# Fitting a nanobody to a DUF4442 protein

A surface of small, greasy side chains bordered by charges poses an awkward chemical problem: a binder has to cover the hydrocarbon while leaving polar groups with water or a partner. Our target, a DUF4442 domain-containing protein from a Deltaproteobacteria bacterium, presents such a site, built mostly from helices with strands and loops alongside. The binder is a 112-residue nanobody. Every structure and binding effect described here comes from computation, not measurement.

Target sequence: MSLAVIDQALRGVPYVASLGIRVEEARAGHVVLRIPYGKTVTNHAGAISTGAIFSVGEMAAAVVLATHPVLGKLVSLQKSARVKYFVPATKDVTAHASVTSEMVRGVEGGIGTGTAQVEVPVKVLDGHGTDVAELLCTFTFRAR

Starting nanobody: EVQLVESGGGLVQAGGSLRLSCVASGIDSGFGFAAWYRQPPGNERDWVATIWQYGTSYADSVKGRFTVSRDNAKNTLYLQMNSLEPEDTATYYCWDLPDDIWGQGTLVTVSS

Predicted starting complex, target first:
């Protein structure tokens, strides 16, 4: 799987492009997205907007589900999200999301009953590995 | 095994229209995150259009002229191409994210 093909497809989504979001890593059930630090995503105080941080975080959750060979074939809908912001970001940040086997089993166990959902945790880090934010994005699933 | 097969290409005069199809076989889940690309003669593959649950998006060079859509009952992805220009001449490919596979392509030639 070529990272460039996936990155180019995602950058074609207008919202992703407007934030400068790039795919840094992508493989089945694993994704790292980056927002470059710059004026299009910063507030008047020079920090990356909490809205932009939330957006790269929720996009990482949505993308990681789309990369998974089982979950990516289901229809997912983000139902809710919870976010905690720890420190301002004055440099590039990355959003990290992974799909675990427990998440897959949870979705599969619920799909037959119409109750399939999963929480996707996302960590947003700066270039030094400092926690900038954490998200917990809740998705529901159904067969397409 | 999932396979993608494009069709609908051909020779068309500038200003004309074509509709491309991409049929997925081997599953009946339909298309989720999918895209159209094109490869002009002697050039690299360029992104054309994307469709997924958050909507559709288009390269600037085709915006307003091309429309991507899908019919999941038929496991088919479409690209409607209107107001074709000679620079749209290319082999067109569909691509599917969960399976990370490409079709074989369908040639579109736009004559001036």
């Amino acid at each position: 799987m070529s990272l460039a093909v996936i990155d180019q497809a995602l950058r074609g989504v207008p919202y992703v492009a407007s934030l400068g979001i790039r795919v840094e890593e992508a493989r089945a059930g694993h994704v790292v997205l980056r927002i470059p630090y710059g004026k299009t995503v910063t507030n008047h105080a020079g920090a990356i907007s909490t809205g932009a941080i939330f957006s790269v975080g929720e996009m990482a959750a949505a993308v990681v589900l789309a990369t998974h060979p089982v979950l990516g074939k289901l229809v997912s809908l983000q139902k809710s999200a919870r976010v905690k912001y720890f420190v301002p970001a004055t440099k590039d940040v990355t959003a990290h999301a992974s799909v675990t086997s427990e998440m897959v089993r949870g979705v599969e166990g619920g799909i037959g009953t119409g109750t399939a959902q999963v929480e996707v945790p996302v960590k947003v880090l700066d270039g030094h590995g400092t926690d900038v934010a954490e998200l917990l994005c809740t998705f529901t699933f159904r067969a397409r | 095994e999932v396979q993608l097969v494009e069709s609908g290409g051909g020779l068309v005069q500038a200003g004309g229209s074509l509709r491309l199809s991409c049929v997925a076989s081997g599953i009946d889940s339909g298309f989720g995150f999918a895209a159209w690309y094109r490869q002009p003669p002697g050039n690299e593959r360029d992104w054309v259009a994307t469709i997924w649950q958050y909507g559709t998006s288009y390269a600037d060079s085709v915006k307003g002229r091309f429309t991507v859509s899908r019919d999941n009952a038929k496991n088919t992805l479409y690209l409607q191409m209107n107001s074709l220009e000679p620079e749209d001449t290319a082999t067109y490919y569909c691509w599917d994210l969960p399976d990370d596979i490409w079709g074989q392509g369908t040639l579109v030639t736009v004559s001036s």

Residues are numbered sequentially along each chain, without an antibody numbering scheme. Each round makes its replacements on the running best, initially the starting nanobody, and is compared with it.

1. Is L97E, in CDR3, an improvement over the running best? No, it is a predicted step backward. The binder's L97 rests against target I6 and A66, whereas glutamate only grazes target S2, I6 and T67. Binder F33 picks up contacts, but binder W52 loses target V13 and M59. The likely cost is putting a charge where leucine covered hydrocarbon.

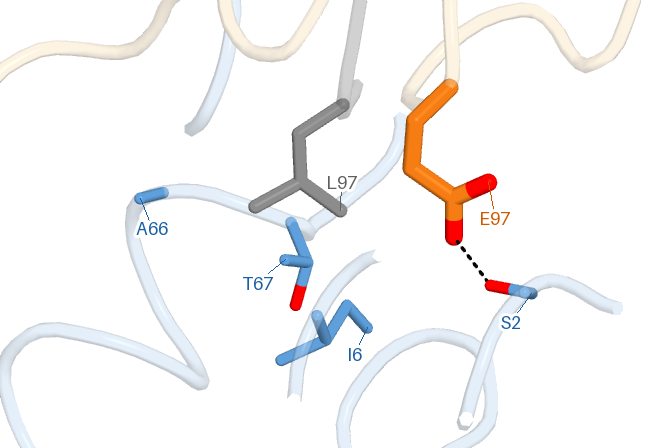
L97E beside target S2, I6, A66 and T67, with the old side chain in gray, the new one in orange and target residues in blue. These views use one predicted model apiece and draw its polar contacts as dashes; the description keeps to bonds found in a majority of the models.

2. What's the verdict on D100E, also in CDR3? Unfavourable, with weaker binding predicted. Aspartate lies against target M1, and the longer glutamate trades that contact for a hydrogen bond to target S2. Binder F33 and W102 gain contacts, while binder L97 loses target A66. An exposed hydrogen bond competes with water, so it may not repay the rearrangement.

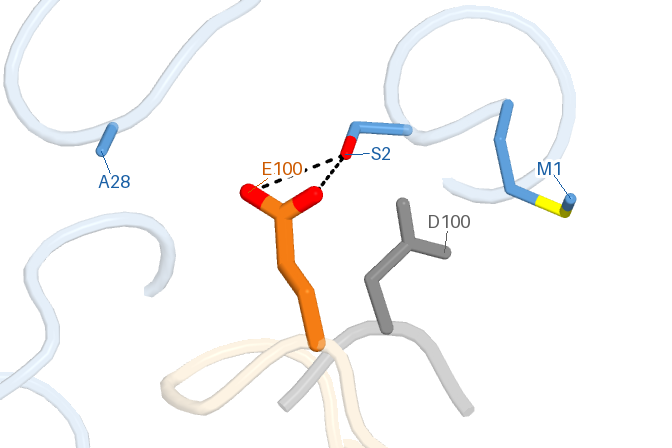
D100E with target M1, S2 and A28.

3. If we introduce F33H in CDR1, does binding go down? Yes, it is predicted to drop sharply. The binder's F33 covers target A9 and L10, and with histidine there the complex cannot be placed reliably. No new contacts can be read, but a polar ring plausibly suits this nonpolar patch poorly.

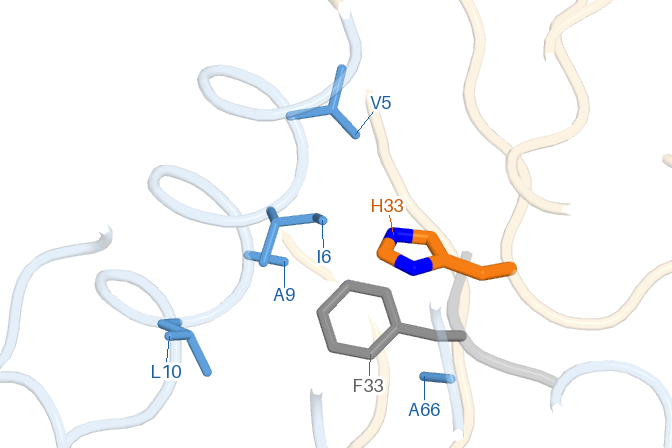
F33H with target V5, I6, A9, L10 and A66.

4. Is binding better after F33W in CDR1 and D99E in CDR3, or not? It is predicted to be worse. Tryptophan keeps target A9 and reaches I6, V63 and A66, but gives up L10. Glutamate preserves the salt bridge to target K73, and binder P98 adds target H68 and P69. These richer contacts don't explain the decline, and neither replacement can be blamed alone.

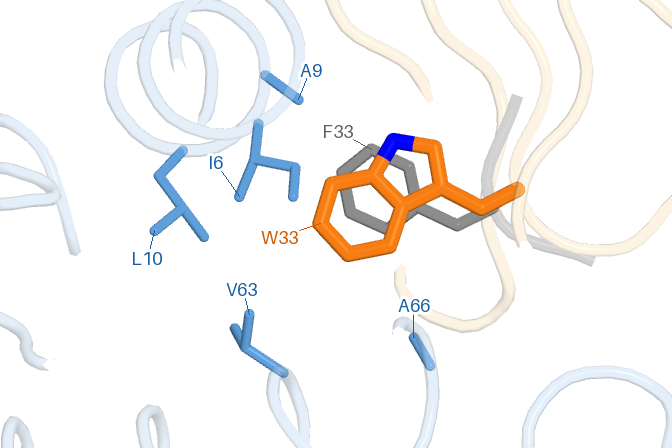
F33W with target I6, A9, L10, V63 and A66.

5. Is the CDR1 variant F31D worth synthesizing for tighter binding? No, it is expected to bind worse. Phenylalanine only brushes target R144. With aspartate the nanobody shifts, position 31 hydrogen-bonds to the backbone of target G72 and S76, and binder D28 forms a salt bridge with target R144. However, binder W52 loses target V13 and binder L97 loses target A66, so the polar gains may come at the expense of nonpolar fit.

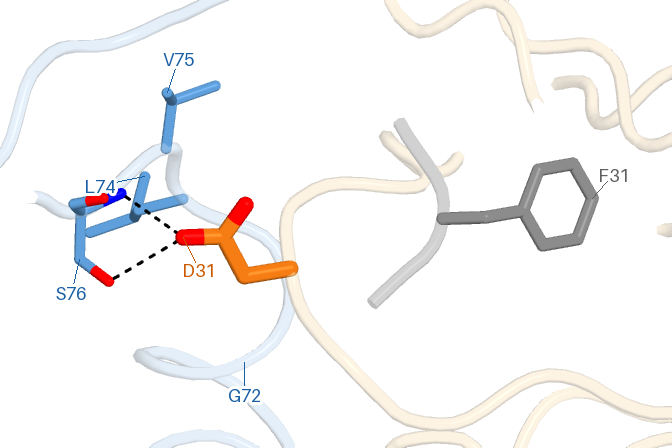
F31D with target G72, L74, V75 and S76, the old binder laid onto the new pose.

6. Does D100S in CDR3 improve on the running best? No, the prediction is a step backward. Serine gives up aspartate's contact with target M1 and finds no lasting substitute. Binder F33 and W52 gain some contacts, but W52 loses target V13 and binder L97 again loses target A66. Together with round 2, this suggests that aspartate's particular reach helps seat CDR3.

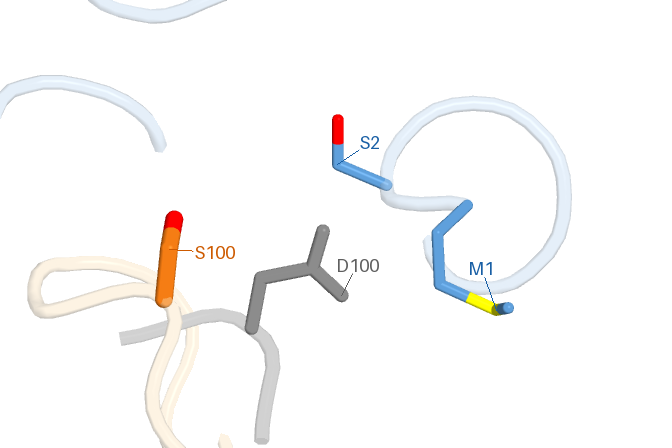
D100S with target M1 and S2.

7. What's the verdict on Q53R with Y54W, both in CDR2? Favourable: predicted binding improves, and both are carried into the new running best. Glutamine's hydrogen bonding to target S76 disappears, and arginine only skims target A62, Q78 and F139. Tryptophan sits against target A62, as tyrosine did. Elsewhere, binder W52 gains target A62 while losing V13, binder L97 reaches target M1, and binder P98 reaches target T67. Binder R70 also no longer sits near the like-charged target R144. Closer packing and less repulsion could explain the gain, but the credit belongs to the pair.

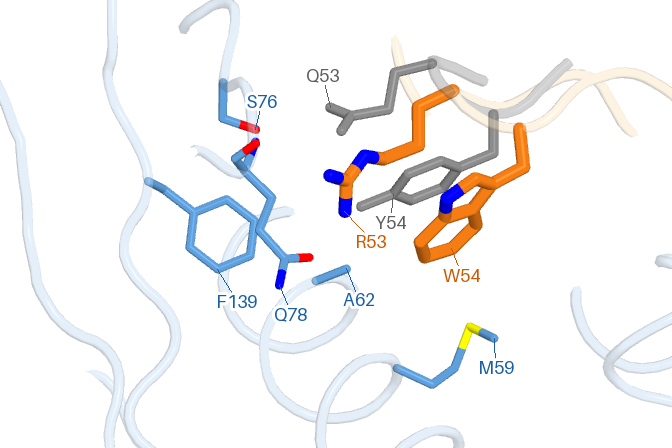
Q53R and Y54W with target M59, A62, S76, Q78 and F139.

8. If we introduce D100E on this new background, does binding go down? Yes, and the predicted drop is large. Binder D100 now both touches target M1 and hydrogen-bonds to the backbone of target S2, while glutamate merely brushes S2. Binder L97 also loses target M1, and binder W52 loses target M59. The charge is unchanged, so the extra methylene is the likely trouble.

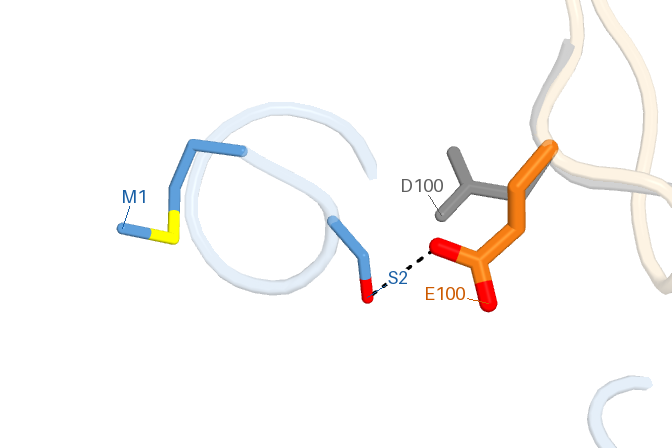
D100E with target M1 and S2.

9. Is binding better after W52L in CDR2 and P98R in CDR3? No, it is predicted to be much worse. The binder's W52 spans target L10, M59, A62 and V63, and its P98 nestles against target T67, H68, P69, G72 and K73. The variant yields no trustworthy docked structure. Leucine offers less surface, and arginine removes a rigid ring while adding positive charge near a lysine. Either could be responsible.

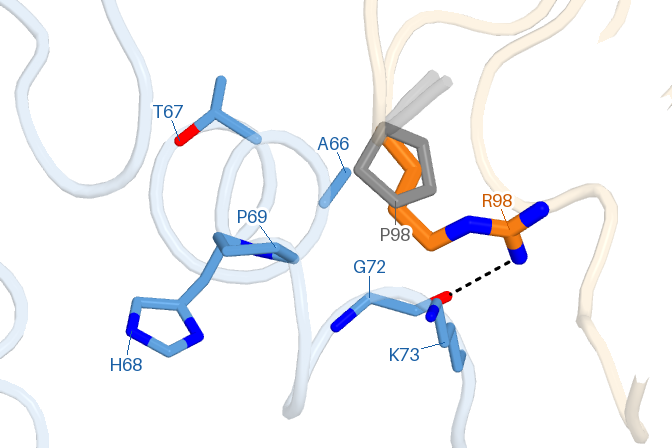
P98R with target A66, T67, H68, P69, G72 and K73.

10. Is a variant with S29E in CDR1 and D100F in CDR3 worth making? No, it is expected to bind far worse. Binder S29 has only glancing contact with target K73 and R144, while binder D100 engages target M1 and S2. After the change, the binding position is too uncertain to interpret. A phenyl ring cannot make aspartate's hydrogen bond, which fits the earlier rounds at position 100, though S29E may contribute too.

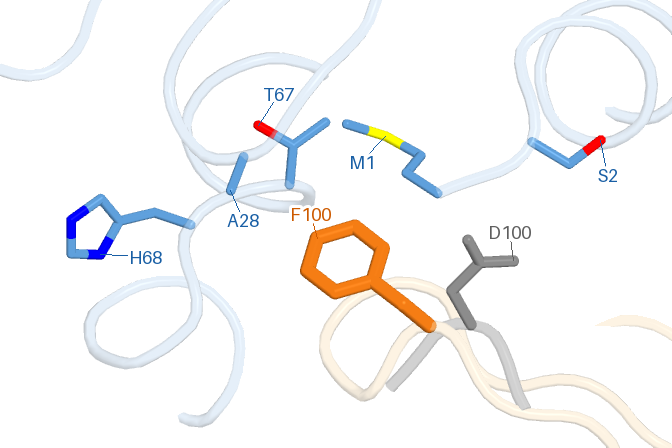
D100F with target M1, S2, A28, T67 and H68.

11. Is S57G, in CDR2, an improvement over the running best? Yes, it is a predicted improvement, and it is carried forward. Serine lies against target G12 and hydrogen-bonds to the backbone of G12 and V13. Glycine only grazes target G12, V13 and P14, yet its neighbours gain: binder T50 meets target V13, and binder W54 extends to target Y15 and E58. Removing the side chain seems to let CDR2 settle closer, outweighing the lost hydrogen bonds.

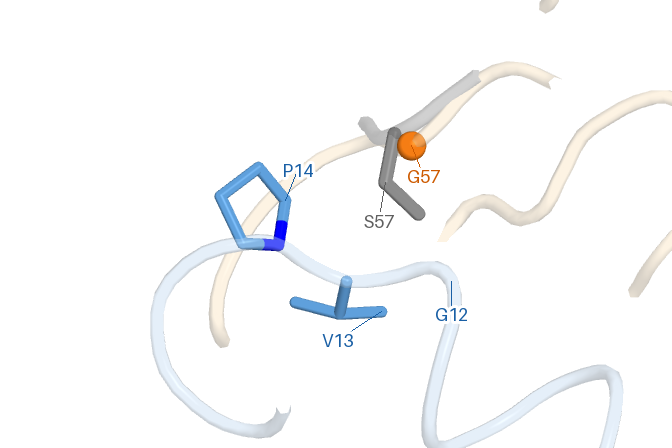
S57G with target G12, V13 and P14.

12. What's the verdict on D99N in CDR3? Unfavourable, as computed binding weakens. Asparagine is nearly aspartate's shape but neutral, and the salt bridge to target K73 fades to a faint contact. Binder P98 loses target T67, H68 and P69, despite small gains at binder L97 and D100. The charge pair probably helps hold this loop in place, although round 4 shows that keeping it is no guarantee.

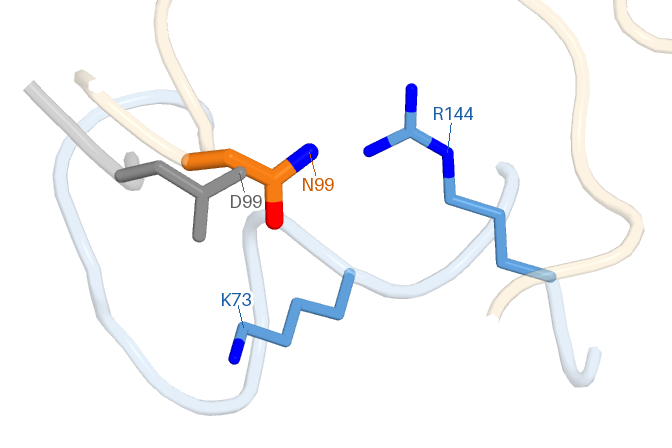
D99N with target K73 and R144.

13. If we introduce S29D in CDR1, does binding go down? No, it is predicted to hold about steady, and the running best keeps its serine. By now binder S29 hydrogen-bonds to the backbone of target K73 and engages target R144, partly through its own backbone. Aspartate instead hydrogen-bonds to the backbone of target L74 and rests against K73, L74 and R144. No salt bridge appears, so this looks like an even exchange.

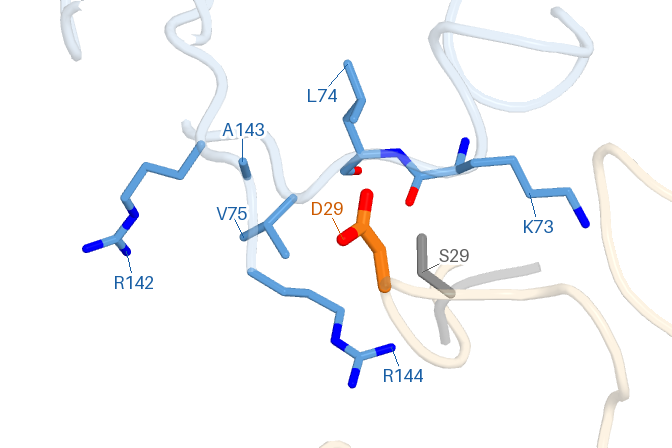
S29D with target K73, L74, V75, R142, A143 and R144.

14. Is binding better after G32W in CDR1, or not? The prediction is that it's worse. Glycine makes no persistent target contact. Tryptophan hydrogen-bonds to the backbone of target L74 and leans on target V75, and binder D28 gains a salt bridge to target R144. These contacts don't account for the result, though the loop may need glycine's flexibility.

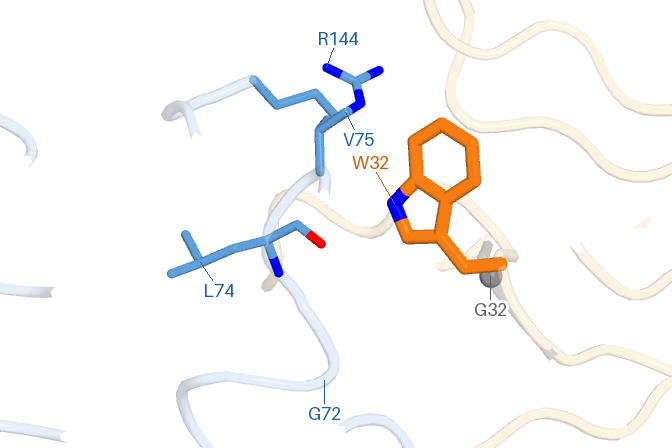
G32W with target G72, L74, V75 and R144.

15. Is Y58F, in CDR2, worth synthesizing for tighter binding? Probably not: predicted binding looks about unchanged, so the tyrosine stays. Either ring only skirts target G12, and the hydroxyl appears to contribute little.

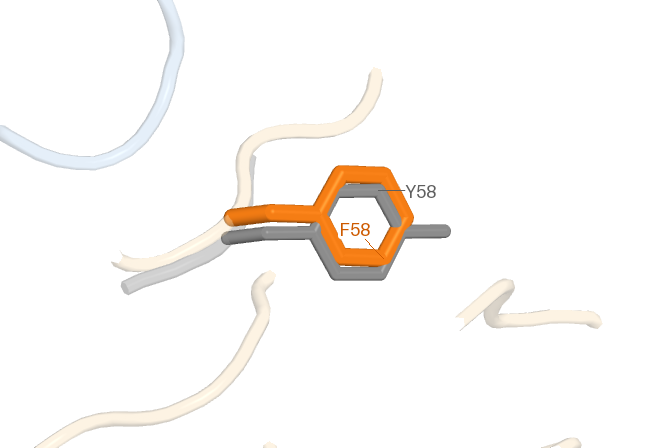
Y58F, with no target residue close enough to be drawn.

The best design overall is the one from round 11, carrying Q53R, Y54W and S57G. It is predicted to bind far better than the starting nanobody, and its interface is modelled with confidence.

Final nanobody: EVQLVESGGGLVQAGGSLRLSCVASGIDSGFGFAAWYRQPPGNERDWVATIWRWGTGYADSVKGRFTVSRDNAKNTLYLQMNSLEPEDTATYYCWDLPDDIWGQGTLVTVSS

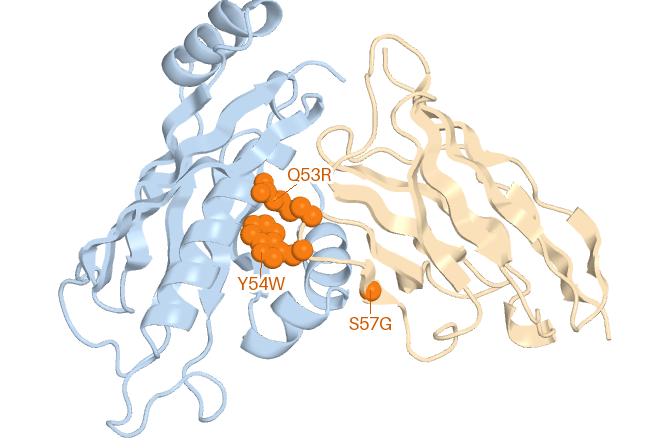
The whole final complex, with the target in pale blue, the binder in pale orange and side chains that differ from the start as orange spheres.

What does this target want from a binder? The predictions favor nonpolar cover for its helices: binder F33 over target A9 and L10, binder W52 over target L10, A62 and V63, and binder L97 over target M1, I6 and A66. The binder's Y37, W47, T50, W95 and W102, never varied here, complete the cover from target V5 to V13. In CDR2, the favored combination is R53 with W54, plus a glycine at 57 that apparently lets W54 spread across target Y15, E58, M59 and A62.

At the rim, the predictions favor a compact P98 beside target T67 to K73, a negative charge at binder position 99 for target K73, and aspartate specifically at position 100 for target M1 and S2. Binder position 29 accepts serine or aspartate, and position 58 tyrosine or phenylalanine. They argue against histidine at 33, glutamate at 97, aspartate at 31, tryptophan at 32, and lengthening or trimming D100. On this surface, an added hydrogen bond or salt bridge appears to be worth less than keeping the nonpolar core well seated.